User: The site on endoribonuclease YbeY from Candidatus Moranbacteria mixes exposed backbone, hydrophobic side chains and charges of both signs. How can a nanobody cover the greasy parts while satisfying the polar groups it buries?

The target sequence is: MNLILEINNLNSCNFGQKKLKLTIEETIKKAGMANFLKKDVLVSIGVVSEMEIQKINKKYRDKDSSTDILSFGDFNSTKELVDAGNENLFLGELLVCCEDIKRYCQEKNIIFEKEFFEVISHGTLHLLGFKHGKEMFELQKSVVEQVCAGRILEK

The starting nanobody is: QWQLVESGGGLVQAGGSLRLSCTASGFKYPPLEVAWYRQTAGNEREWVAFILITGSLLYAKSVKGRFTISRDNAKNTVYLQMNSLKPEDTAVYYCATAEDTGYNNFRLHWGQGTPVTVSS

Folding the sequences together gives this model.
């Protein structure tokens, strides 16, 4: 597996691009998918404003509200991904809103860096075809603990 | 109820050109992400070109420099200009756009397709 990121930072957000790539790579590995993805894996990351993500959320979901992340993927399940894994893949696009994440972190008194990468890992699991559930949330927590060098997650 | 209708496929000699069209109708809002995929006989679908939500354009390595994706918002139409065509470009071509599957998660859904045959 060779992960390639297309990053469009249309709204300034302070994150380490090296940790971003590591977060996505570790998410794929912990999901058990790395051995099935033989070639290049392309992921697009768009960093968007609250206004931009609100417009997209309204256009696609008829919800006039901001959100932390939207994922746009090609695969509905891990089986579909395994079946396609011998080719160069476009895994999908993640649109992330740093402003929404910062507000959540202030409200919950938690560290922005850990929450941001947990949100990225969460979106990556959706691109891999995971559904909401205990397995998915445990995987994204494990990734963040590893990438953030064992920093304690504040609640 | 929305539709994507592909057109412009046909038979063309190697080295030739063809322009595919994808017309969208019935959408409440114009789709932001639009893609072209292709499928050869006996194989999985493969992506060809994207207009991403951010507006960025992506191309598969096998078509980069030969194919161009573009849109005309006034006509609600996306194009795939295919130049320097090769026999390996022979496939059914599909356009696709995002569909909400819940949980802030969207999946591409594609139409009926338009066949392209490139003869040697």
């Amino acid at each position: 597996m060779n992960l390639i990121l297309e990053i469009n930072n249309l709204n300034s957000c302070n994150f380490g691009q090296k940790k971003l790539k590591l977060t996505i790579e570790e998410t794929i590995k912990k999901a058990g998918m790395a051995n099935f993805l033989k070639k290049d894996v392309l992921v697009s990351i768009g960093v968007v404003s609250e206004m931009e993500i609100q417009k997209i959320n309204k256009k696609y979901r008829d919800k006039d509200s901001s959100t932390d992340i939207l994922s746009f993927g090609d695969f509905n399940s891990t089986k579909e991904l395994v079946d396609a894994g011998n080719e160069n893949l476009f895994l999908g696009e993640l649109l992330v809103c740093c402003e929404d994440i910062k507000r959540y972190c202030q409200e919950k008194n938690i560290i922005f860096e850990k929450e941001f990468f947990e949100v990225i890992s969460h979106g990556t699991l959706h691109l891999l075809g995971f559904k909401h559930g205990k397995e998915m949330f445990e995987l994204q927590k494990s990734v963040v603990e590893q990438v953030c060098a064992g920093r304690i997650l504040e609640k | 109820q929305w539709q994507l209708v592909e057109s412009g496929g046909g038979l063309v000699q190697a080295g030739g050109s063809l322009r595919l069209s994808c017309t969208a109708s019935g959408f409440k809002y114009p789709p932001l992400e639009v893609a072209w995929y292709r499928q050869t006989a006996g194989n999985e679908r493969e992506w060809v070109a994207f207009i991403l939500i951010t507006g960025s354009l992506l191309y598969a390595k096998s078509v980069k420099g030969r194919f161009t994706i573009s849109r005309d918002n006034a006509k609600n139409t996306v194009y795939l200009q295919m130049n320097s065509l090769k026999p390996e470009d022979t496939a059914v071509y599909y356009c696709a756009t995002a569909e909400d599957t819940g949980y802030n998660n969207f999946r591409l859904h594609w139409g009926q397709g338009t066949p392209v045959t490139v003869s040697s």

Reply: Comparing each candidate with the current lead, the best design so far, shows which side chains suit which patches. All structures and binding effects here are computed rather than measured. Numbering is sequential along each chain, with no antibody scheme.

User: Does the R107W candidate lose or gain affinity relative to the start?

Reply: It loses predicted affinity, so the start remains the lead. In the binder's CDR3, Arg107 lies against target Asp74 and hydrogen-bonds to Asn76. Tryptophan rests on target Phe75 and Asn76 without that bond, suggesting that a flexible, charged donor suits this spot better.

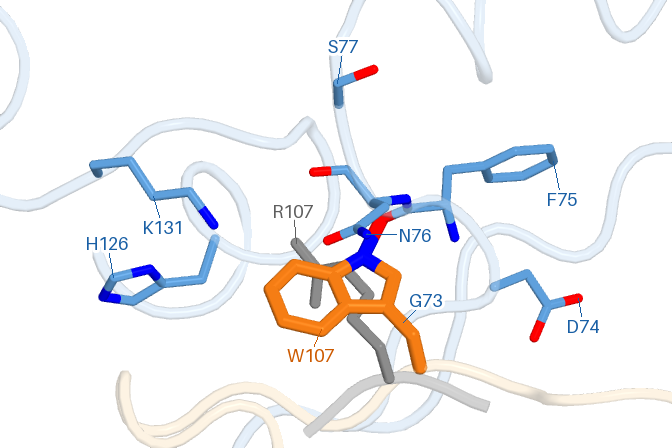
R107W near target Asp74, Phe75 and Asn76, with the old side chain gray, the new one orange and target residues blue. Dashes in these pictures mark polar contacts in a single prediction; a bond that most other predictions lack is treated as absent in the text.

User: What does S56H+L58R+Y103K+R107N do to affinity?

Reply: It lowers predicted affinity sharply. In the lead, binder Ser56 hydrogen-bonds to target Asn8, binder Leu58 covers target Leu42 and Phe90, and the two CDR3 residues meet target His132 and Asn76. The candidate cannot be placed reliably, so its contacts offer no explanation.

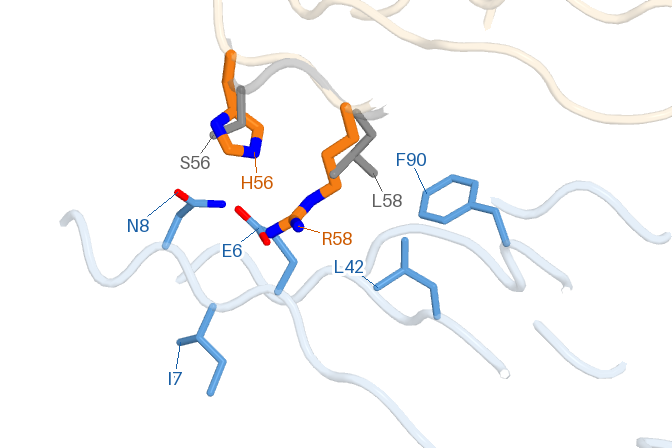
L58R and S56H laid onto the earlier design's pose, near target Asn8, Leu42 and Phe90.

User: Tell me whether Y103D gains or loses affinity.

Reply: It gains a great deal of predicted affinity and becomes the current lead. Both side chains touch target His132 from CDR3. Aspartate may complement that histidine electrostatically, though the contacts do not explain so large a gain. CDR1 also readjusts, with binder Pro30 bonding to target Tyr60 through its backbone in place of binder Leu32 and Glu33.

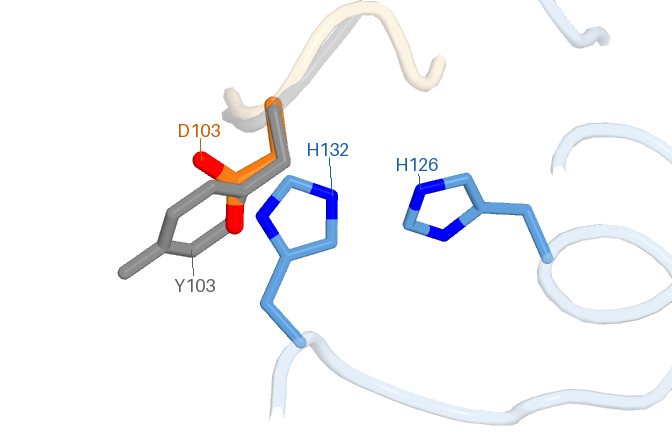
Y103D beside target His126 and His132.

User: True or false: Y29Q binds less tightly than the current lead.

Reply: False; predicted binding is roughly equal, and the lead keeps Tyr29. Glutamine at this CDR1 position leans on target Lys59 and Tyr60 just as tyrosine does, so the ring appears dispensable.

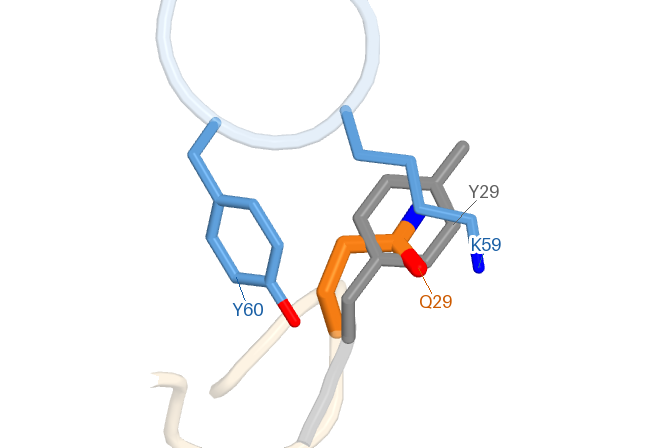
Y29Q beside target Lys59 and Tyr60.

User: After L32Y+E33Y+N105T, does the nanobody bind more or less avidly?

Reply: More avidly, the predictions suggest, and all three mutations carry forward. Binder Glu33 sits near the like-charged target Glu93. Tyrosine removes that pairing, contacts target Phe72 and Phe90, and hydrogen-bonds to Asp74 and the Phe72 backbone. Binder Tyr32 adds a bond to target Lys59, while binder Thr105 gives up one to target Ser71. Relieving repulsion plausibly helps, but no mutation is isolated.

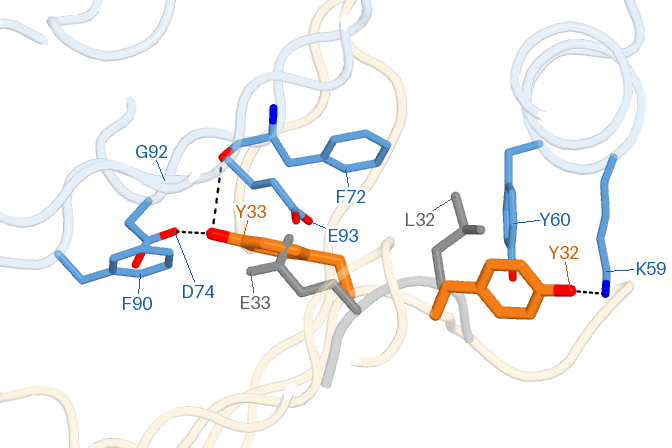
E33Y and L32Y among target Lys59, Tyr60, Phe72, Asp74 and Glu93.

User: Does F106M+R107Y+L108I still hold onto the target as well?

Reply: No, it is predicted to hold on far less well. Binder Phe106 nestles among target Tyr60, Arg61, Leu70 and Phe72, pairing its backbone with Ser71 and Gly73. Of these, methionine keeps only Phe72. Binder Tyr107 finds no stable partner, and Ile108 lacks the backbone bond to target Gly73, so this stretch of CDR3 seems to come unzipped.

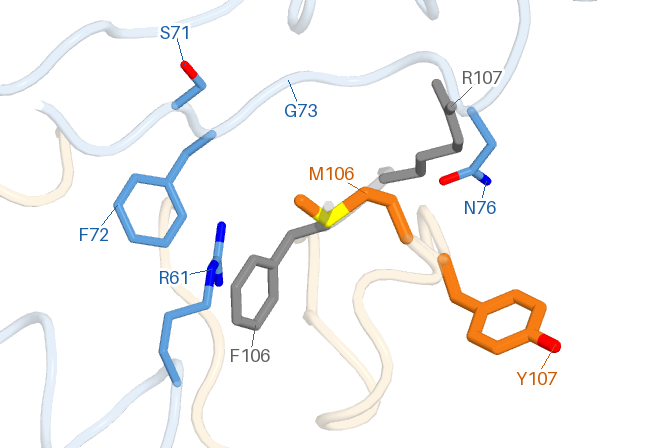
F106M and R107Y near target Ser71, Phe72 and Asn76, with the old binder laid onto the new pose.

User: Does N104F lose or gain affinity relative to the current lead?

Reply: It loses heavily in predicted affinity. Binder Asn104 hydrogen-bonds to target Arg61, Thr67 and the Ile69 backbone, while its own backbone pairs with Ser71. Phenylalanine merely rests against target Arg61. A bulky ring cannot donate and accept hydrogen bonds as the small amide does, which probably explains the loss.

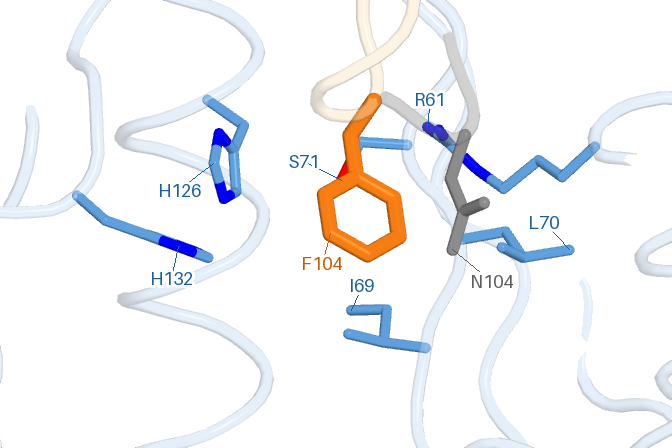
N104F near target Arg61, Ile69 and Ser71, with the old binder laid onto the new pose.

User: What does N104G+T105N+F106V+L108F do to affinity?

Reply: It greatly lowers predicted affinity. The mutations remove the binder's Asn104 amide and Phe106 ring, which both engage the target around Leu70 and Ser71. Losing them is a plausible cause, but there is no trustworthy pose to check.

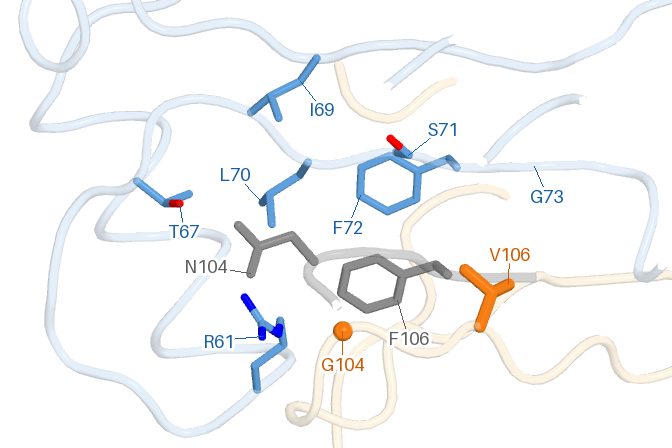
F106V and N104G laid onto the earlier design's pose, near target Arg61, Thr67, Leu70 and Phe72.

User: Tell me whether Y33N+T54E+F106L gains or loses affinity.

Reply: It loses much of its predicted affinity, and the binder shifts. Binder Leu106 keeps the backbone pairing but misses target Arg61, while binder Asn33 gives up target Phe72, Asp74 and Phe90. In CDR2, Glu54 touches target Lys55, and threonine's bond to target Glu93 is gone. Backbone pairing alone appears insufficient.

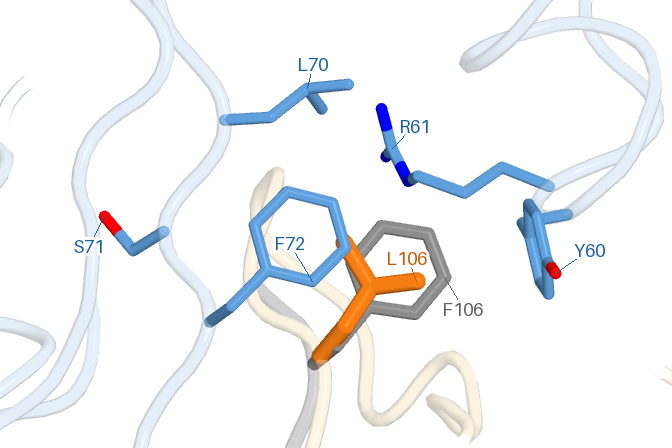
F106L among target Tyr60, Arg61, Leu70 and Phe72.

User: True or false: P30D+Y32L+Y33R+T105N binds less tightly than the current lead.

Reply: False; computed binding is about equal, so the lead stands. Binder Arg33 still touches target Phe72 and forms salt bridges with Asp74 and Glu93, perhaps compensating for the lost ring. The backbone bond from binder position 30 moves from target Tyr60 to Lys59. Binder Leu32 stays against both, and binder Asn105 keeps touching target His126.

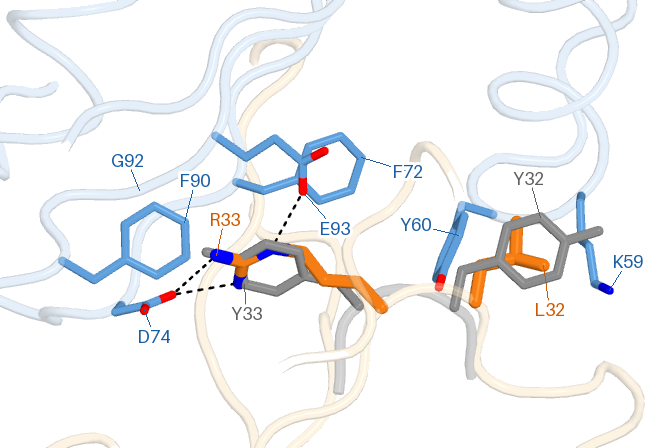
Y33R and Y32L near target Tyr60, Phe72, Asp74 and Glu93.

User: After P30A+Y32L+N104D+F106P, is binding more or less avid?

Reply: Far less avid, as modelled. Binder Asp104 loses asparagine's hydrogen bonds and only grazes target Asn76, and binder Ala30 loses its bond to target Tyr60. Binder Pro106 leaves the site between target Tyr60 and Phe72. Proline has no backbone NH to donate, which may undermine the pairing, although the mutations' effects cannot be separated.

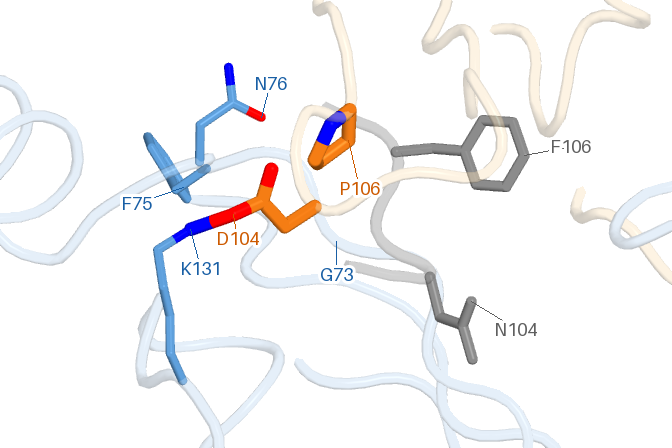
F106P and N104D near target Gly73, Phe75 and Asn76, with the old binder laid onto the new pose.

User: Does Y33N+F50P+R107K hold on as well as the current lead?

Reply: No, its predicted hold is much weaker. Binder Lys107 preserves arginine's bonds to the backbone of target Phe75 and His126. However, binder Asn33 loses tyrosine's aromatic contacts, and binder Pro50 keeps target Phe90 but loses Asp74. Those two changes look the likelier causes, and proline may also distort the start of CDR2.

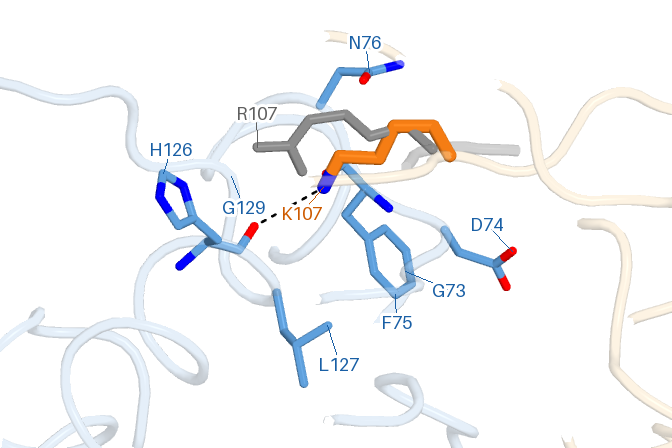
R107K beside target Phe75, Asn76 and His126.

User: Does Y32L+T54M+T105N+R107K lose or gain affinity relative to the current lead?

Reply: It gains predicted affinity and takes the lead with all four mutations. Binder Met54 reaches the nonpolar target residues Gly46, Val48 and Leu95, while bonding to Glu93 through its backbone. Binder Asn105 regains the bond to target Ser71, Lys107 retains arginine's backbone partners, and binder Leu32 touches only target Tyr60. The added hydrophobic burial could help, but the gain belongs to the set.

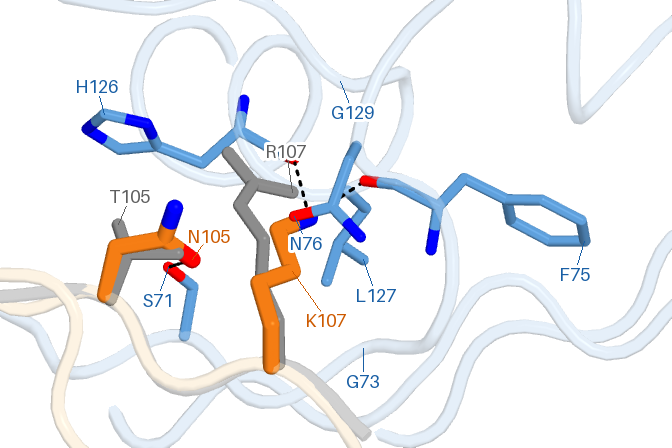
R107K and T105N near target Ser71, Phe75 and His126.

User: What does S56R+D103L+N105D+F106I do to affinity?

Reply: It lowers predicted affinity steeply. In the lead, binder Asp103 and Asn105 hydrogen-bond to target His132 and Ser71 respectively, binder Phe106 fills its aromatic site, and binder Ser56 just brushes target Asn8. Disturbing those CDR3 contacts together may be too much, but no dependable pose emerges to show it.

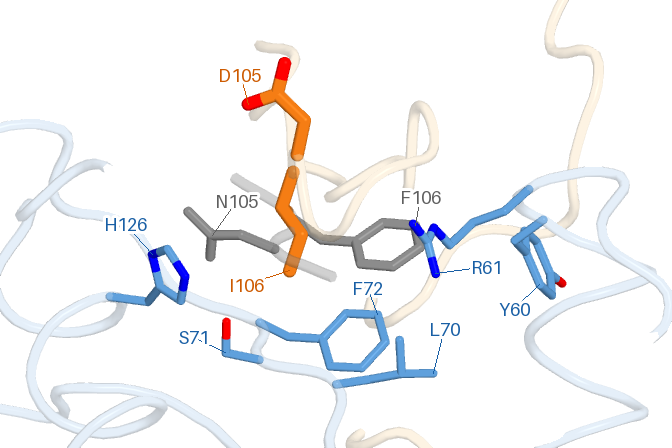
F106I and N105D laid onto the earlier design's pose, near target Tyr60, Ser71, Phe72 and His126.

User: Tell me whether L32V+L52S+D100T gains or loses affinity.

Reply: It loses predicted affinity by a wide margin. Binder Leu52 covers target Phe90 and Glu93, whereas serine hardly reaches the surface. Binder Thr100 still touches target Arg61 but cannot form aspartate's salt bridge, and binder Val32 stays on target Tyr60. Lost packing and lost charge pairing may both contribute.

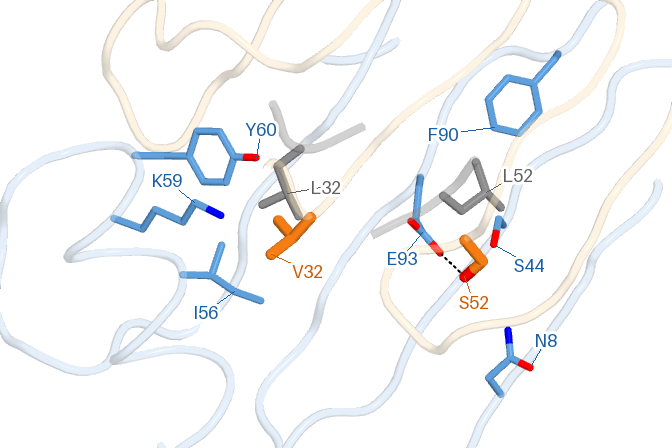
L32V and L52S near target Ser44, Tyr60, Phe90 and Glu93.

User: True or false: L32Y alone binds less tightly than the current lead.

Reply: True, it is predicted to bind less tightly, so the binder keeps Leu32. Tyrosine reaches target Ile56 and Lys59 as well as Tyr60, while binder Pro30 loses its backbone bond to that tyrosine. The contacts do not clearly explain the loss. The same mutation appears in an earlier improved candidate, a reminder that a favorable set does not vouch for each member.

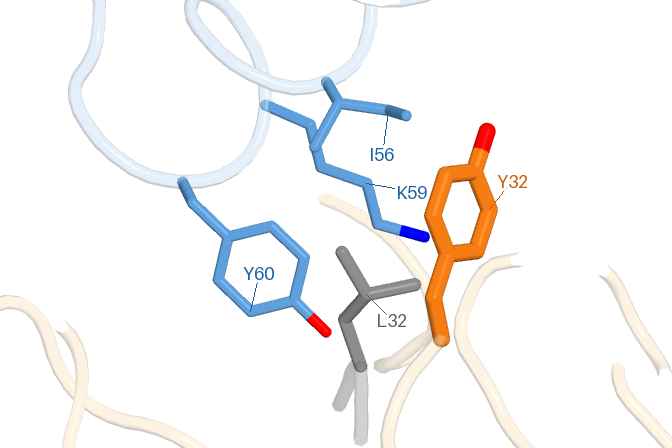
L32Y beside target Ile56, Lys59 and Tyr60.

User: After I53Y+N105T+K107W, does the nanobody bind more or less avidly?

Reply: Much less avidly, by prediction. Binder Tyr53 gains a hydrogen bond to target Glu52 but abandons isoleucine's contact with Phe72. Binder Thr105 loses the bond to target Ser71. Binder Trp107 spreads over target Gly73 through Asn76 without lysine's hydrogen bonds, echoing R107W.

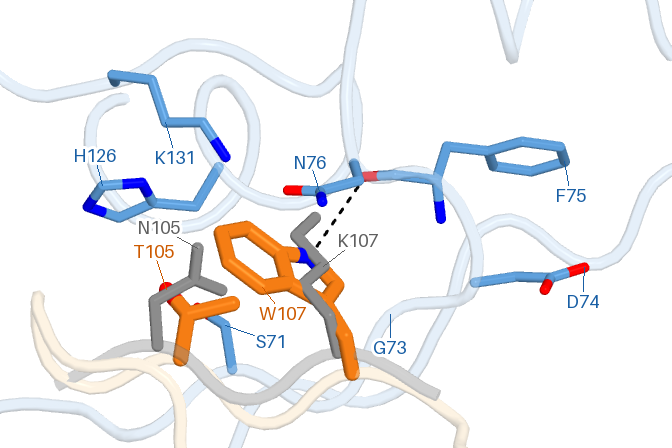
K107W and N105T near target Ser71, Phe75, Asn76 and His126.

User: Which design ranks best overall, and what does this target want?

Reply: The best carries E33Y+T54M+Y103D+R107K relative to the start, and its predicted binding is far better.

Its sequence is: QWQLVESGGGLVQAGGSLRLSCTASGFKYPPLYVAWYRQTAGNEREWVAFILIMGSLLYAKSVKGRFTISRDNAKNTVYLQMNSLKPEDTAVYYCATAEDTGDNNFKLHWGQGTPVTVSS

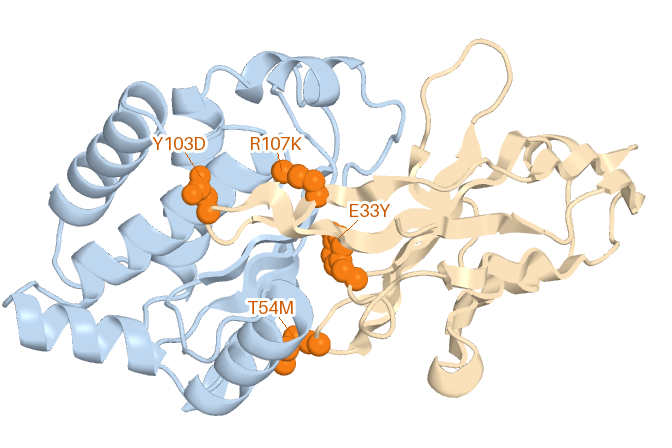
The whole final complex, with the target pale blue, the binder pale orange and side chains that differ from the start as orange spheres.

The predictions favor a CDR3 whose backbone pairs with target Ser71 and Gly73. Single mutations give the clearest support to binder Asp103 beside target His132, and to binder Asn104 bonding with target Arg61, Thr67 and Ile69. They also favor a flexible cation over tryptophan at binder position 107. Combined mutations point less directly to keeping the binder's Phe106 ring and its Asp100 salt bridge.

In CDR2, the favored design uses hydrophobic residues at 50, 52, 53 and 54 to cover target Val48, Phe72, Phe90 and Leu95. In CDR1, leucine is favored at 32 and glutamine is tolerated at 29. Binder position 33 suits tyrosine, or perhaps arginine, either of which can lie on target Phe72 and engage the neighboring acids.

The predictions argue against replacing the binder's hydrogen-bonding side chains at 104 or 107 with aromatic rings. More tentatively, they discourage shrinking its residues at 33, 52 or 106, or placing proline at 50 or 106.